The binder covers a largely helical surface of a SAV_6107 family HEPN domain-containing protein from Propionibacteriaceae, where exposed aliphatic side chains lie among acidic and basic ones. All structures and outcomes here are computed predictions, not measurements.

Target sequence: MPPTSIPAWVPDIRHARNLVIDALLCEDRVDRYLRAHQAVALAADAAVLARTGRRLPEDLADPWGLVARSVPGLAEWATYFSATQRRRQAVRAGRLAISEREADDMVRDADQFCDLALASASSFSAPRWEEIDQASIRIATGHGRTRSAGGAG

Starting minibinder, 87 residues: MRRRLSSGYIFYLALKRLKEIVAESDVSPEARREMLRIVAEFARSFPARVPRHRRSRGESRSDFFRALAEIVRSAFARVFDVIDRNR

Predicted structure:
């Protein structure tokens, strides 16, 4: 059943998955590496949009802290990408060489990350039956919220 | 285990993505059937009779990779062309 409006994060995730394929097909290892990172960035933005209703600001020096806070399921990946950000910048500038294997590994990482970002975005926007099931569980157990810190960032 | 991407992995991921694109597309049933035909042809074009782990990689990996990439790119281009014609 086609929705009358598709959530804005959906086309972004679809685009990120297309970018993984584009990266997969890059003969040049630097192009492959950077295209895979482009896919990661778009998928992260889509997941944040799905969870918060807002996109990542474009001018953040290190957006990965915000990704981790906004989408806790991506926190381990966010730590990884934050830690490797300077390396990516050096590769882009031509100051650092990378191997074919490192570029291929980045494509695999991007594929895994896009899958997790989709899962994170989808679970927040899950079909109504899943929401009903979780609500039923919360009613039956008498709790469904933390008593501390609001769930809003 | 930092290995080069295998041709099997490339094919698997491309096929998975092509199937997803068909499912995601809001096109007529006729266009969807044409896209499914393209995906089926792609699925059959990979050498199913010669699985790859095989020693036959004596040729340049670059030459083999380029041939595979051309097959994949062609399948995607044909699917997107159907989508574009049916907007």

Residues belong to the binder unless marked as the target's. Each trial modifies the parent, the best design so far.

Trial 1 is p.Arg2Val+p.Arg3Thr+p.Phe64Asn. In the N-terminal loop, Arg2 rests against target Asp105 and Arg3 makes a backbone hydrogen bond to target Arg108; Phe64, in helix 3, has no stable contact. The variant's predicted bond with the target is stronger than the parent's. Val2 now lies against target Arg108, Thr3 grazes it, and Asn64 stays off the interface. Less positive charge near that arginine may help, but no substitution is isolated. All three are carried forward.

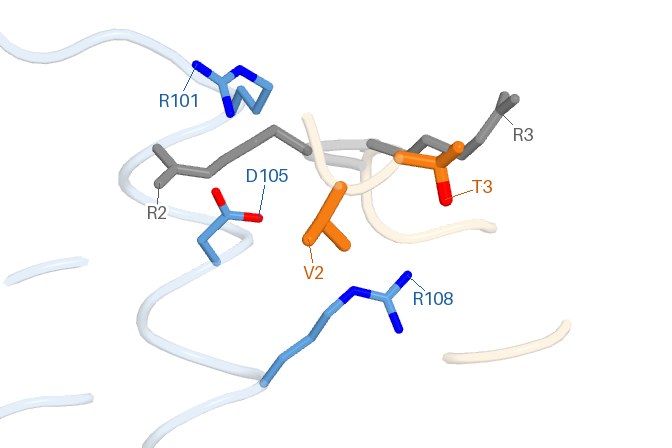
p.Arg2Val+p.Arg3Thr near target Arg101, Asp105 and Arg108, with old side chains gray, new ones orange and target residues blue. Only one of the repeated predictions is pictured each time, with dashes for its possible hydrogen bonds; some don't hold up in repeat predictions, and the text doesn't count them.

Trial 2, p.Arg66Glu, reverses a helix 3 charge that forms a salt bridge with target Glu27. The variant is predicted to bind less favorably than the parent. Glu66 sits close to the same carboxylate, probably turning attraction into repulsion.

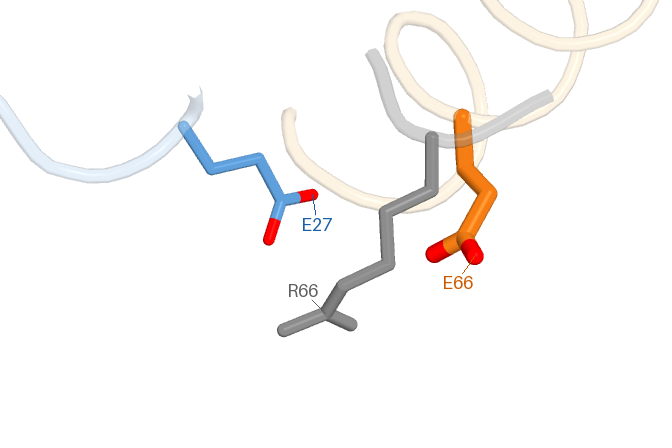
p.Arg66Glu beside target Glu27.

Trial 3, p.Glu24Thr, replaces a helix 1 glutamate that lies along target Arg14 and forms a salt bridge with it. With this substitution, predicted affinity is much lower. Thr24 scarcely reaches that arginine, and binder Arg17 loses its hydrogen bond to the backbone of target Arg14. A short, neutral side chain apparently cannot replace the ion pair.

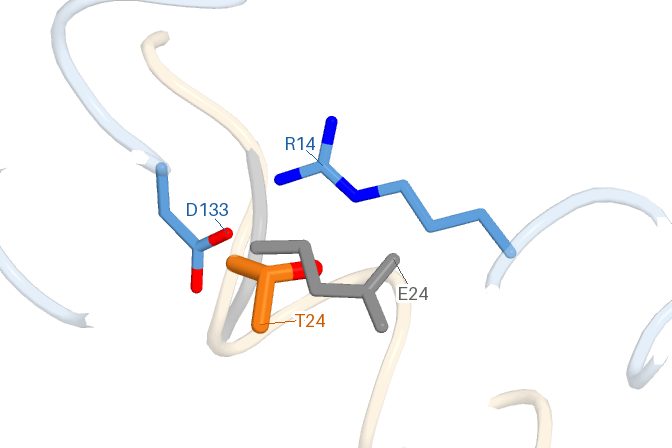
p.Glu24Thr with target Arg14 and Asp133.

Trial 4 is p.Val2Arg+p.Gly8Ala+p.Phe65Arg. Val2 touches target Arg108, Gly8 in helix 1 has no lasting contact, and Phe65 in helix 3 covers target Leu25, Cys26 and Glu27. The modelled hold on the target is looser. Arg2 returns to target Asp105, Ala8 makes no steady contact, and Tyr9 leaves target Leu24. Arg65 pairs with target Asp104 but approaches the like charge of target Arg32. Lost aromatic packing is one plausible cause among these combined changes.

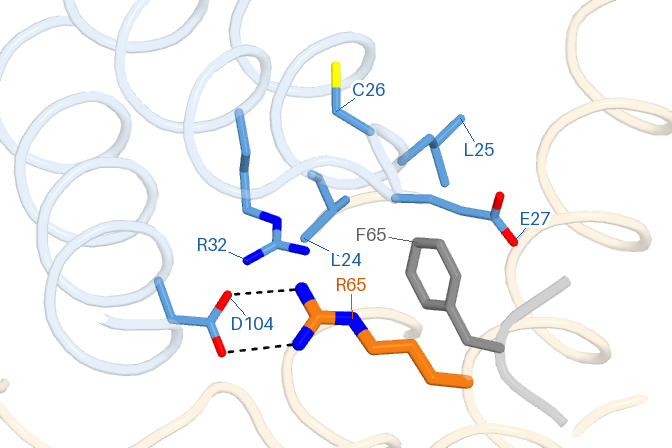
p.Phe65Arg with target Leu25, Cys26, Glu27, Arg32 and Asp104.

Trial 5, p.Ile10Val, shortens a helix 1 side chain that brushes target Leu24 and Leu25. The computed bond with the target is weaker than the parent's. Val10 nevertheless settles against target Leu24, so the contacts do not explain the result.

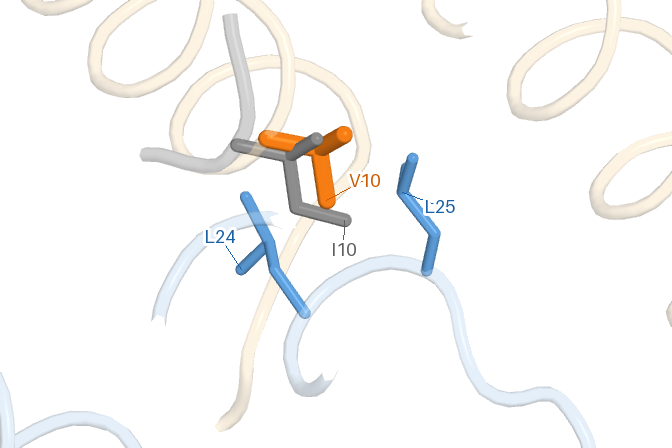
p.Ile10Val near target Leu24 and Leu25.

Trial 6, p.Ala14Ser, adds a hydroxyl to a helix 1 residue in slight contact with target Ile21. In the modelled complex, the variant is predicted to bind about as favorably as the parent. Ser14 only skims target Ile21 and Leu24, suggesting that either small residue fits. The parent keeps Ala14.

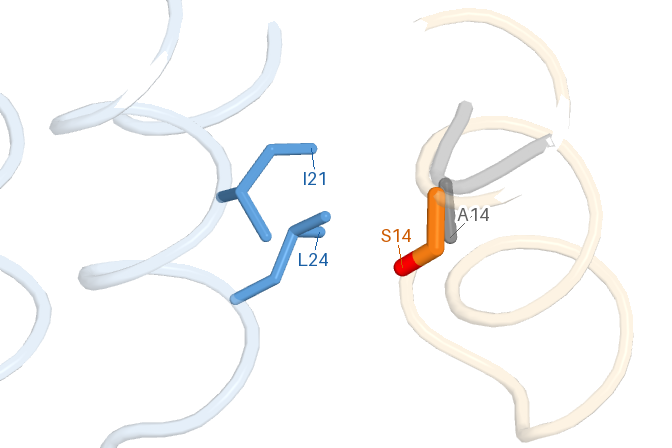
p.Ala14Ser near target Ile21 and Leu24.

Trial 7 is p.Ser6Val+p.Phe65Tyr+p.Ala69Gly. Loop residue Ser6 has no stable contact, Phe65 covers target Leu25 through Glu27, and Ala69 in helix 3 grazes target Leu25. Affinity is expected to be far lower. The variant cannot be placed reliably on the target, so its contacts are unknown. The added hydroxyl might disturb packing, or glycine might destabilize the helix.

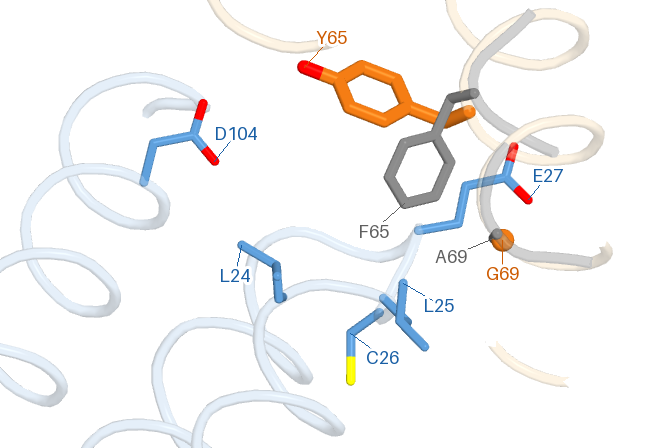
p.Phe65Tyr+p.Ala69Gly overlaid on the parent's pose, with target Leu24, Leu25, Cys26, Glu27 and Asp104.

Trial 8 is p.Arg4Met+p.Arg17Gln+p.Phe65Tyr. Loop residue Arg4 makes a backbone hydrogen bond to target Arg108, and Phe65 covers target Leu25 through Glu27. Arg17, in helix 1, lies against target Ile21 and the like-charged target Arg17, and hydrogen-bonds to target Asn18 and the backbone of target Arg14. The predicted hold is much looser. Again, no dependable binding arrangement emerges. Sharing p.Phe65Tyr with trial 7 casts suspicion on tyrosine, though neither trial tests it alone.

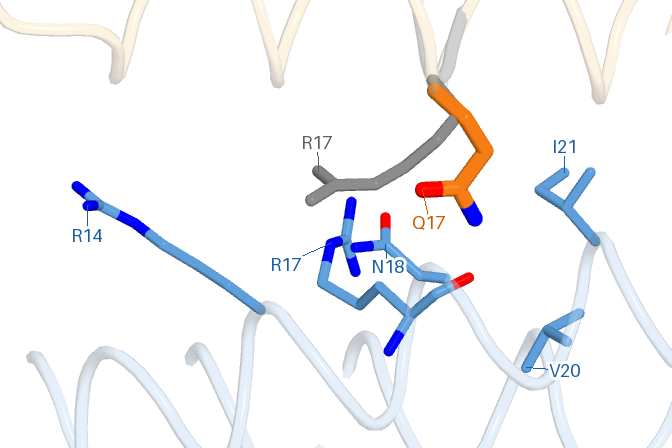
p.Arg17Gln overlaid on the parent's pose, with target Arg14, Arg17, Asn18 and Ile21.

Trial 9, p.Ile21Phe, enlarges a helix 1 residue that lightly touches target Asn18. The modelled bond with the target is far weaker than the parent's. Phe21 lies on target Arg14, Glu24 loses its packing there, and the binder shifts. Arg17 trades its hydrogen bonds for salt bridges with target Asp111 and Asp115, while Ala69 meets target Leu25. The ring seems to displace a better arrangement.

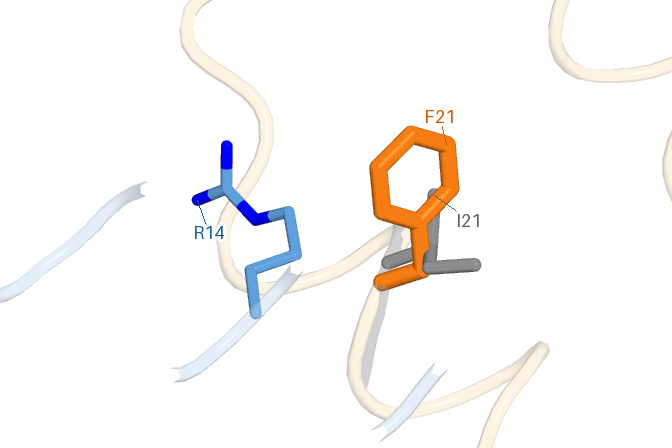
p.Ile21Phe beside target Arg14.

Trial 10, p.Pro51Glu, alters a helix 2 residue with no persistent target contact. The variant is predicted to bind more favorably than the parent. Glu51 also stays off the interface, so contacts offer no explanation. Replacing proline may steady the helix, or the acid may temper the binder's positive charge. The substitution is carried forward.

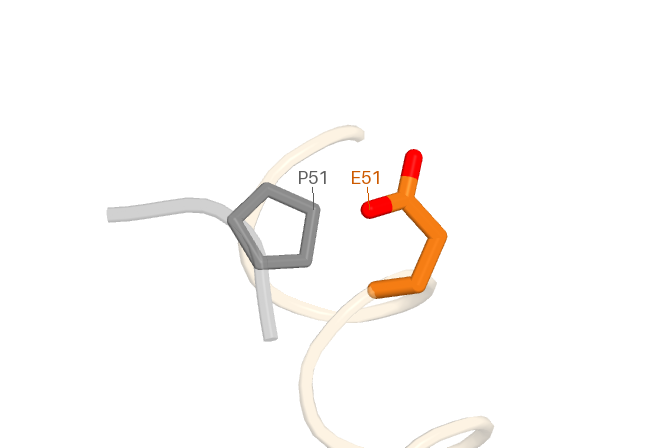
p.Pro51Glu, with no target residue close enough to be drawn.

Trial 11, p.Ser62Arg, replaces a helix 3 serine that hydrogen-bonds to target Glu27. With arginine in place, predicted affinity is lower. Despite its complementary charge, Arg62 hardly reaches that glutamate, and Phe65 loses contact with target Cys26. The geometry probably suits a short hydrogen-bond donor.

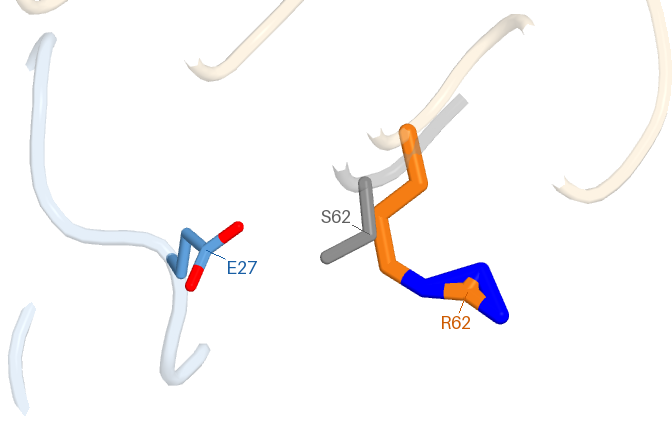
p.Ser62Arg beside target Glu27.

Trial 12, p.Glu24Lys, reverses the charge of the residue paired with target Arg14. The computed hold on the target is much looser. The binder moves, leaving Lys24 near the positive target Arg17, although Tyr9 gains a hydrogen bond to target Asp111. Together with the threonine variant, this suggests that position 24 needs its negative charge.

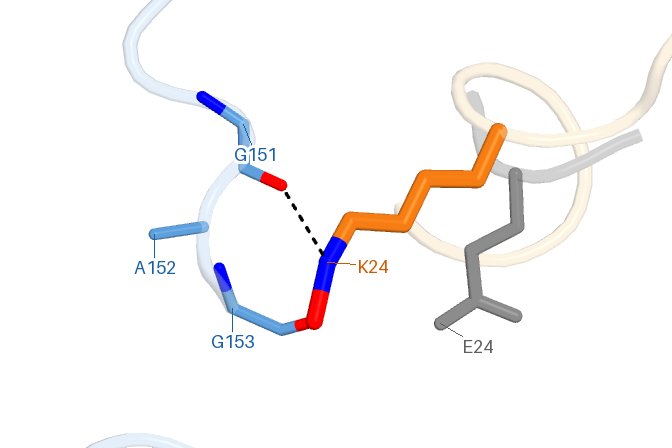
p.Glu24Lys with target Gly151, Ala152 and Gly153.

Trial 13, p.Ile10Tyr, substitutes an aromatic for the isoleucine that, in the current parent, rests on target Leu24. The predicted bond is far weaker than the parent's. Tyr10 contacts that leucine and hydrogen-bonds to its backbone, while Tyr9 leaves it and bonds to target Asp111. Because valine also fares worse, the position may require isoleucine's particular size and shape.

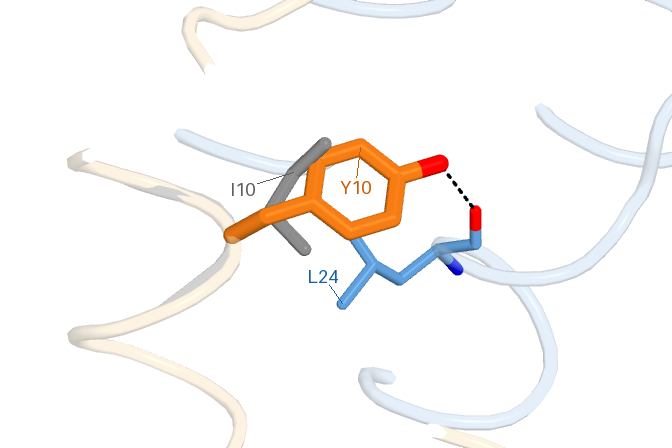
p.Ile10Tyr beside target Leu24.

Trial 14, p.Ala14Leu, enlarges the alanine that skims target Ile21. In complex with the target, the variant is expected to bind less favorably than the parent. Leu14 reaches target Ile21 and Leu24, but the binder shifts, and both Tyr9 and Leu13 lose target Leu24; Tyr9 gains a hydrogen bond to target Asp111. Given that serine is tolerated, crowding is the likely problem.

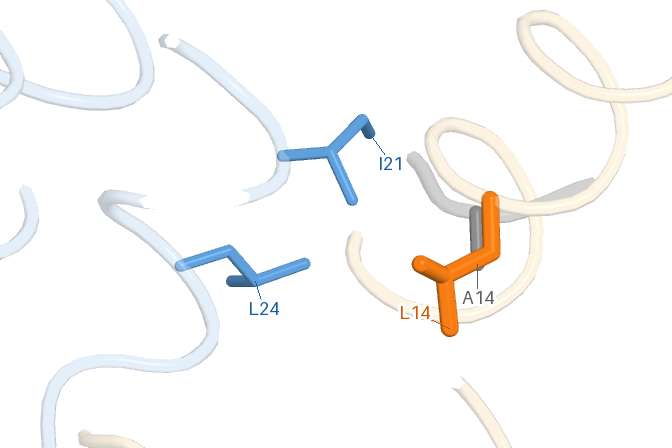
p.Ala14Leu near target Ile21 and Leu24.

Trial 15 is p.Tyr9Leu+p.Ala14Ile+p.Arg66His. Tyr9, in helix 1, spans target Leu24 and Arg108, Ala14 grazes target Ile21, and Arg66 forms its salt bridge with target Glu27. Affinity is expected to be lower. Leu9 retains only target Arg108, Ile14 meets target Leu24, and His66 hydrogen-bonds to target Glu27. Leu5 loses target Val107, Leu13 loses target Ile21, and Arg73 loses its hydrogen bond to the backbone of target Leu25. Disturbed packing and the missing ion pair may both contribute.

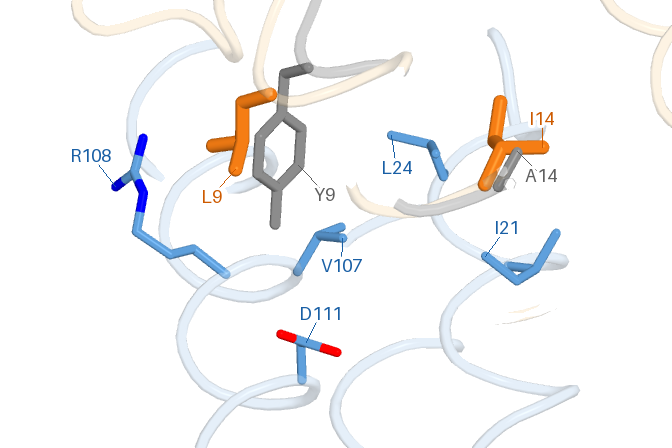
p.Tyr9Leu+p.Ala14Ile with target Ile21, Leu24, Val107, Arg108 and Asp111.

Trial 16 is p.Leu13Ala+p.Arg17Ala+p.Arg66Gln. Leu13, in helix 1, lies against target Ile21, Leu24 and Asp111; Arg17 contacts target Arg17, Asn18 and Ile21; and Arg66 pairs with target Glu27. The modelled hold is much looser. Ala13 only brushes its former partners, Ala17 keeps just target Ile21, and Gln66 hydrogen-bonds to target Glu27. The binder shifts, gaining contacts through Leu5, Tyr9 and Ile21 but losing some through Ser62 and Phe65. Reduced packing and lost polar interactions probably both count, though their shares are unknown.

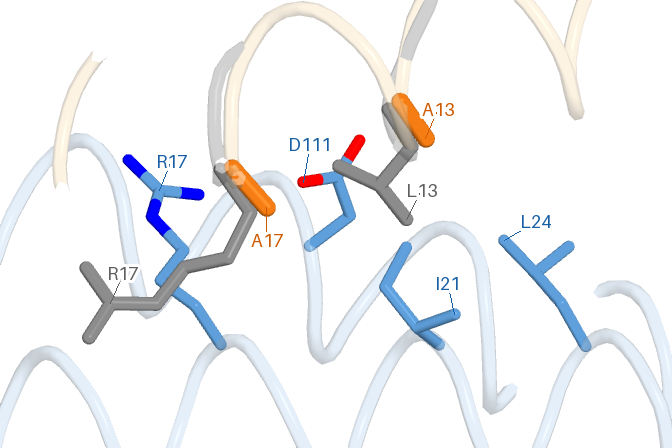
p.Leu13Ala+p.Arg17Ala with target Arg17, Ile21, Leu24 and Asp111.

The best design overall is the trial 10 variant, p.Arg2Val+p.Arg3Thr+p.Pro51Glu+p.Phe64Asn relative to the start. Its interface is modelled with confidence, and its predicted binding is better than the starting design's.

Final sequence: MVTRLSSGYIFYLALKRLKEIVAESDVSPEARREMLRIVAEFARSFPARVERHRRSRGESRSDNFRALAEIVRSAFARVFDVIDRNR

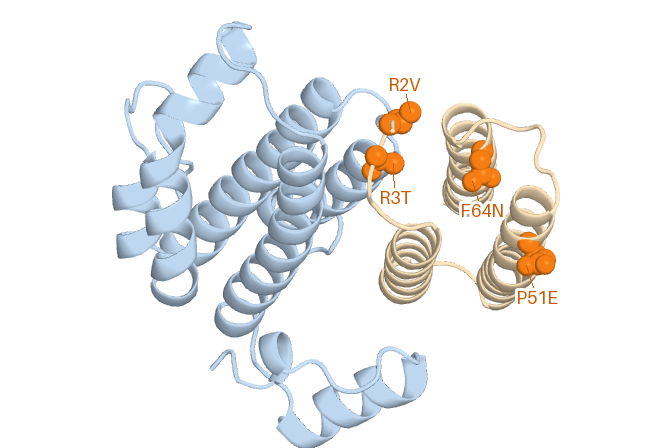
The whole final complex, with the target pale blue, the binder pale orange and side chains differing from the start as orange spheres.

Against this target, the predictions favor closely fitted nonpolar packing bordered by matched charges. Tyr9, Ile10, Leu13 and Phe76 cover target Ile21 and Leu24, while Phe65, Ala69, Val72 and Arg73 surround target Leu25. The loop adds Leu5 against target Val107 and Arg108, and hydrogen bonds from residues 3 to 5 to target Asp104. Lys16 pairs with target Asp111 and Asp115, Glu20 pairs with target Arg17, and binder Arg17 hydrogen-bonds to target Asn18. Most of these roles rest on modelled contacts rather than individual substitutions.

Single substitutions give firmer support for an acid at position 24 facing target Arg14, a base at 66 and a short donor at 62 facing target Glu27, isoleucine at 10, and a small residue at 14. The predictions disfavor charge reversal at 24 or 66, aromatic rings at 10 or 21, and bulk at 14 or 62, even when new contacts form. Combined substitutions suggest, less certainly, keeping Phe65, Leu13 and Arg17, and favor a less basic N-terminus. Away from the interface, glutamate is predicted to serve better than proline at position 51.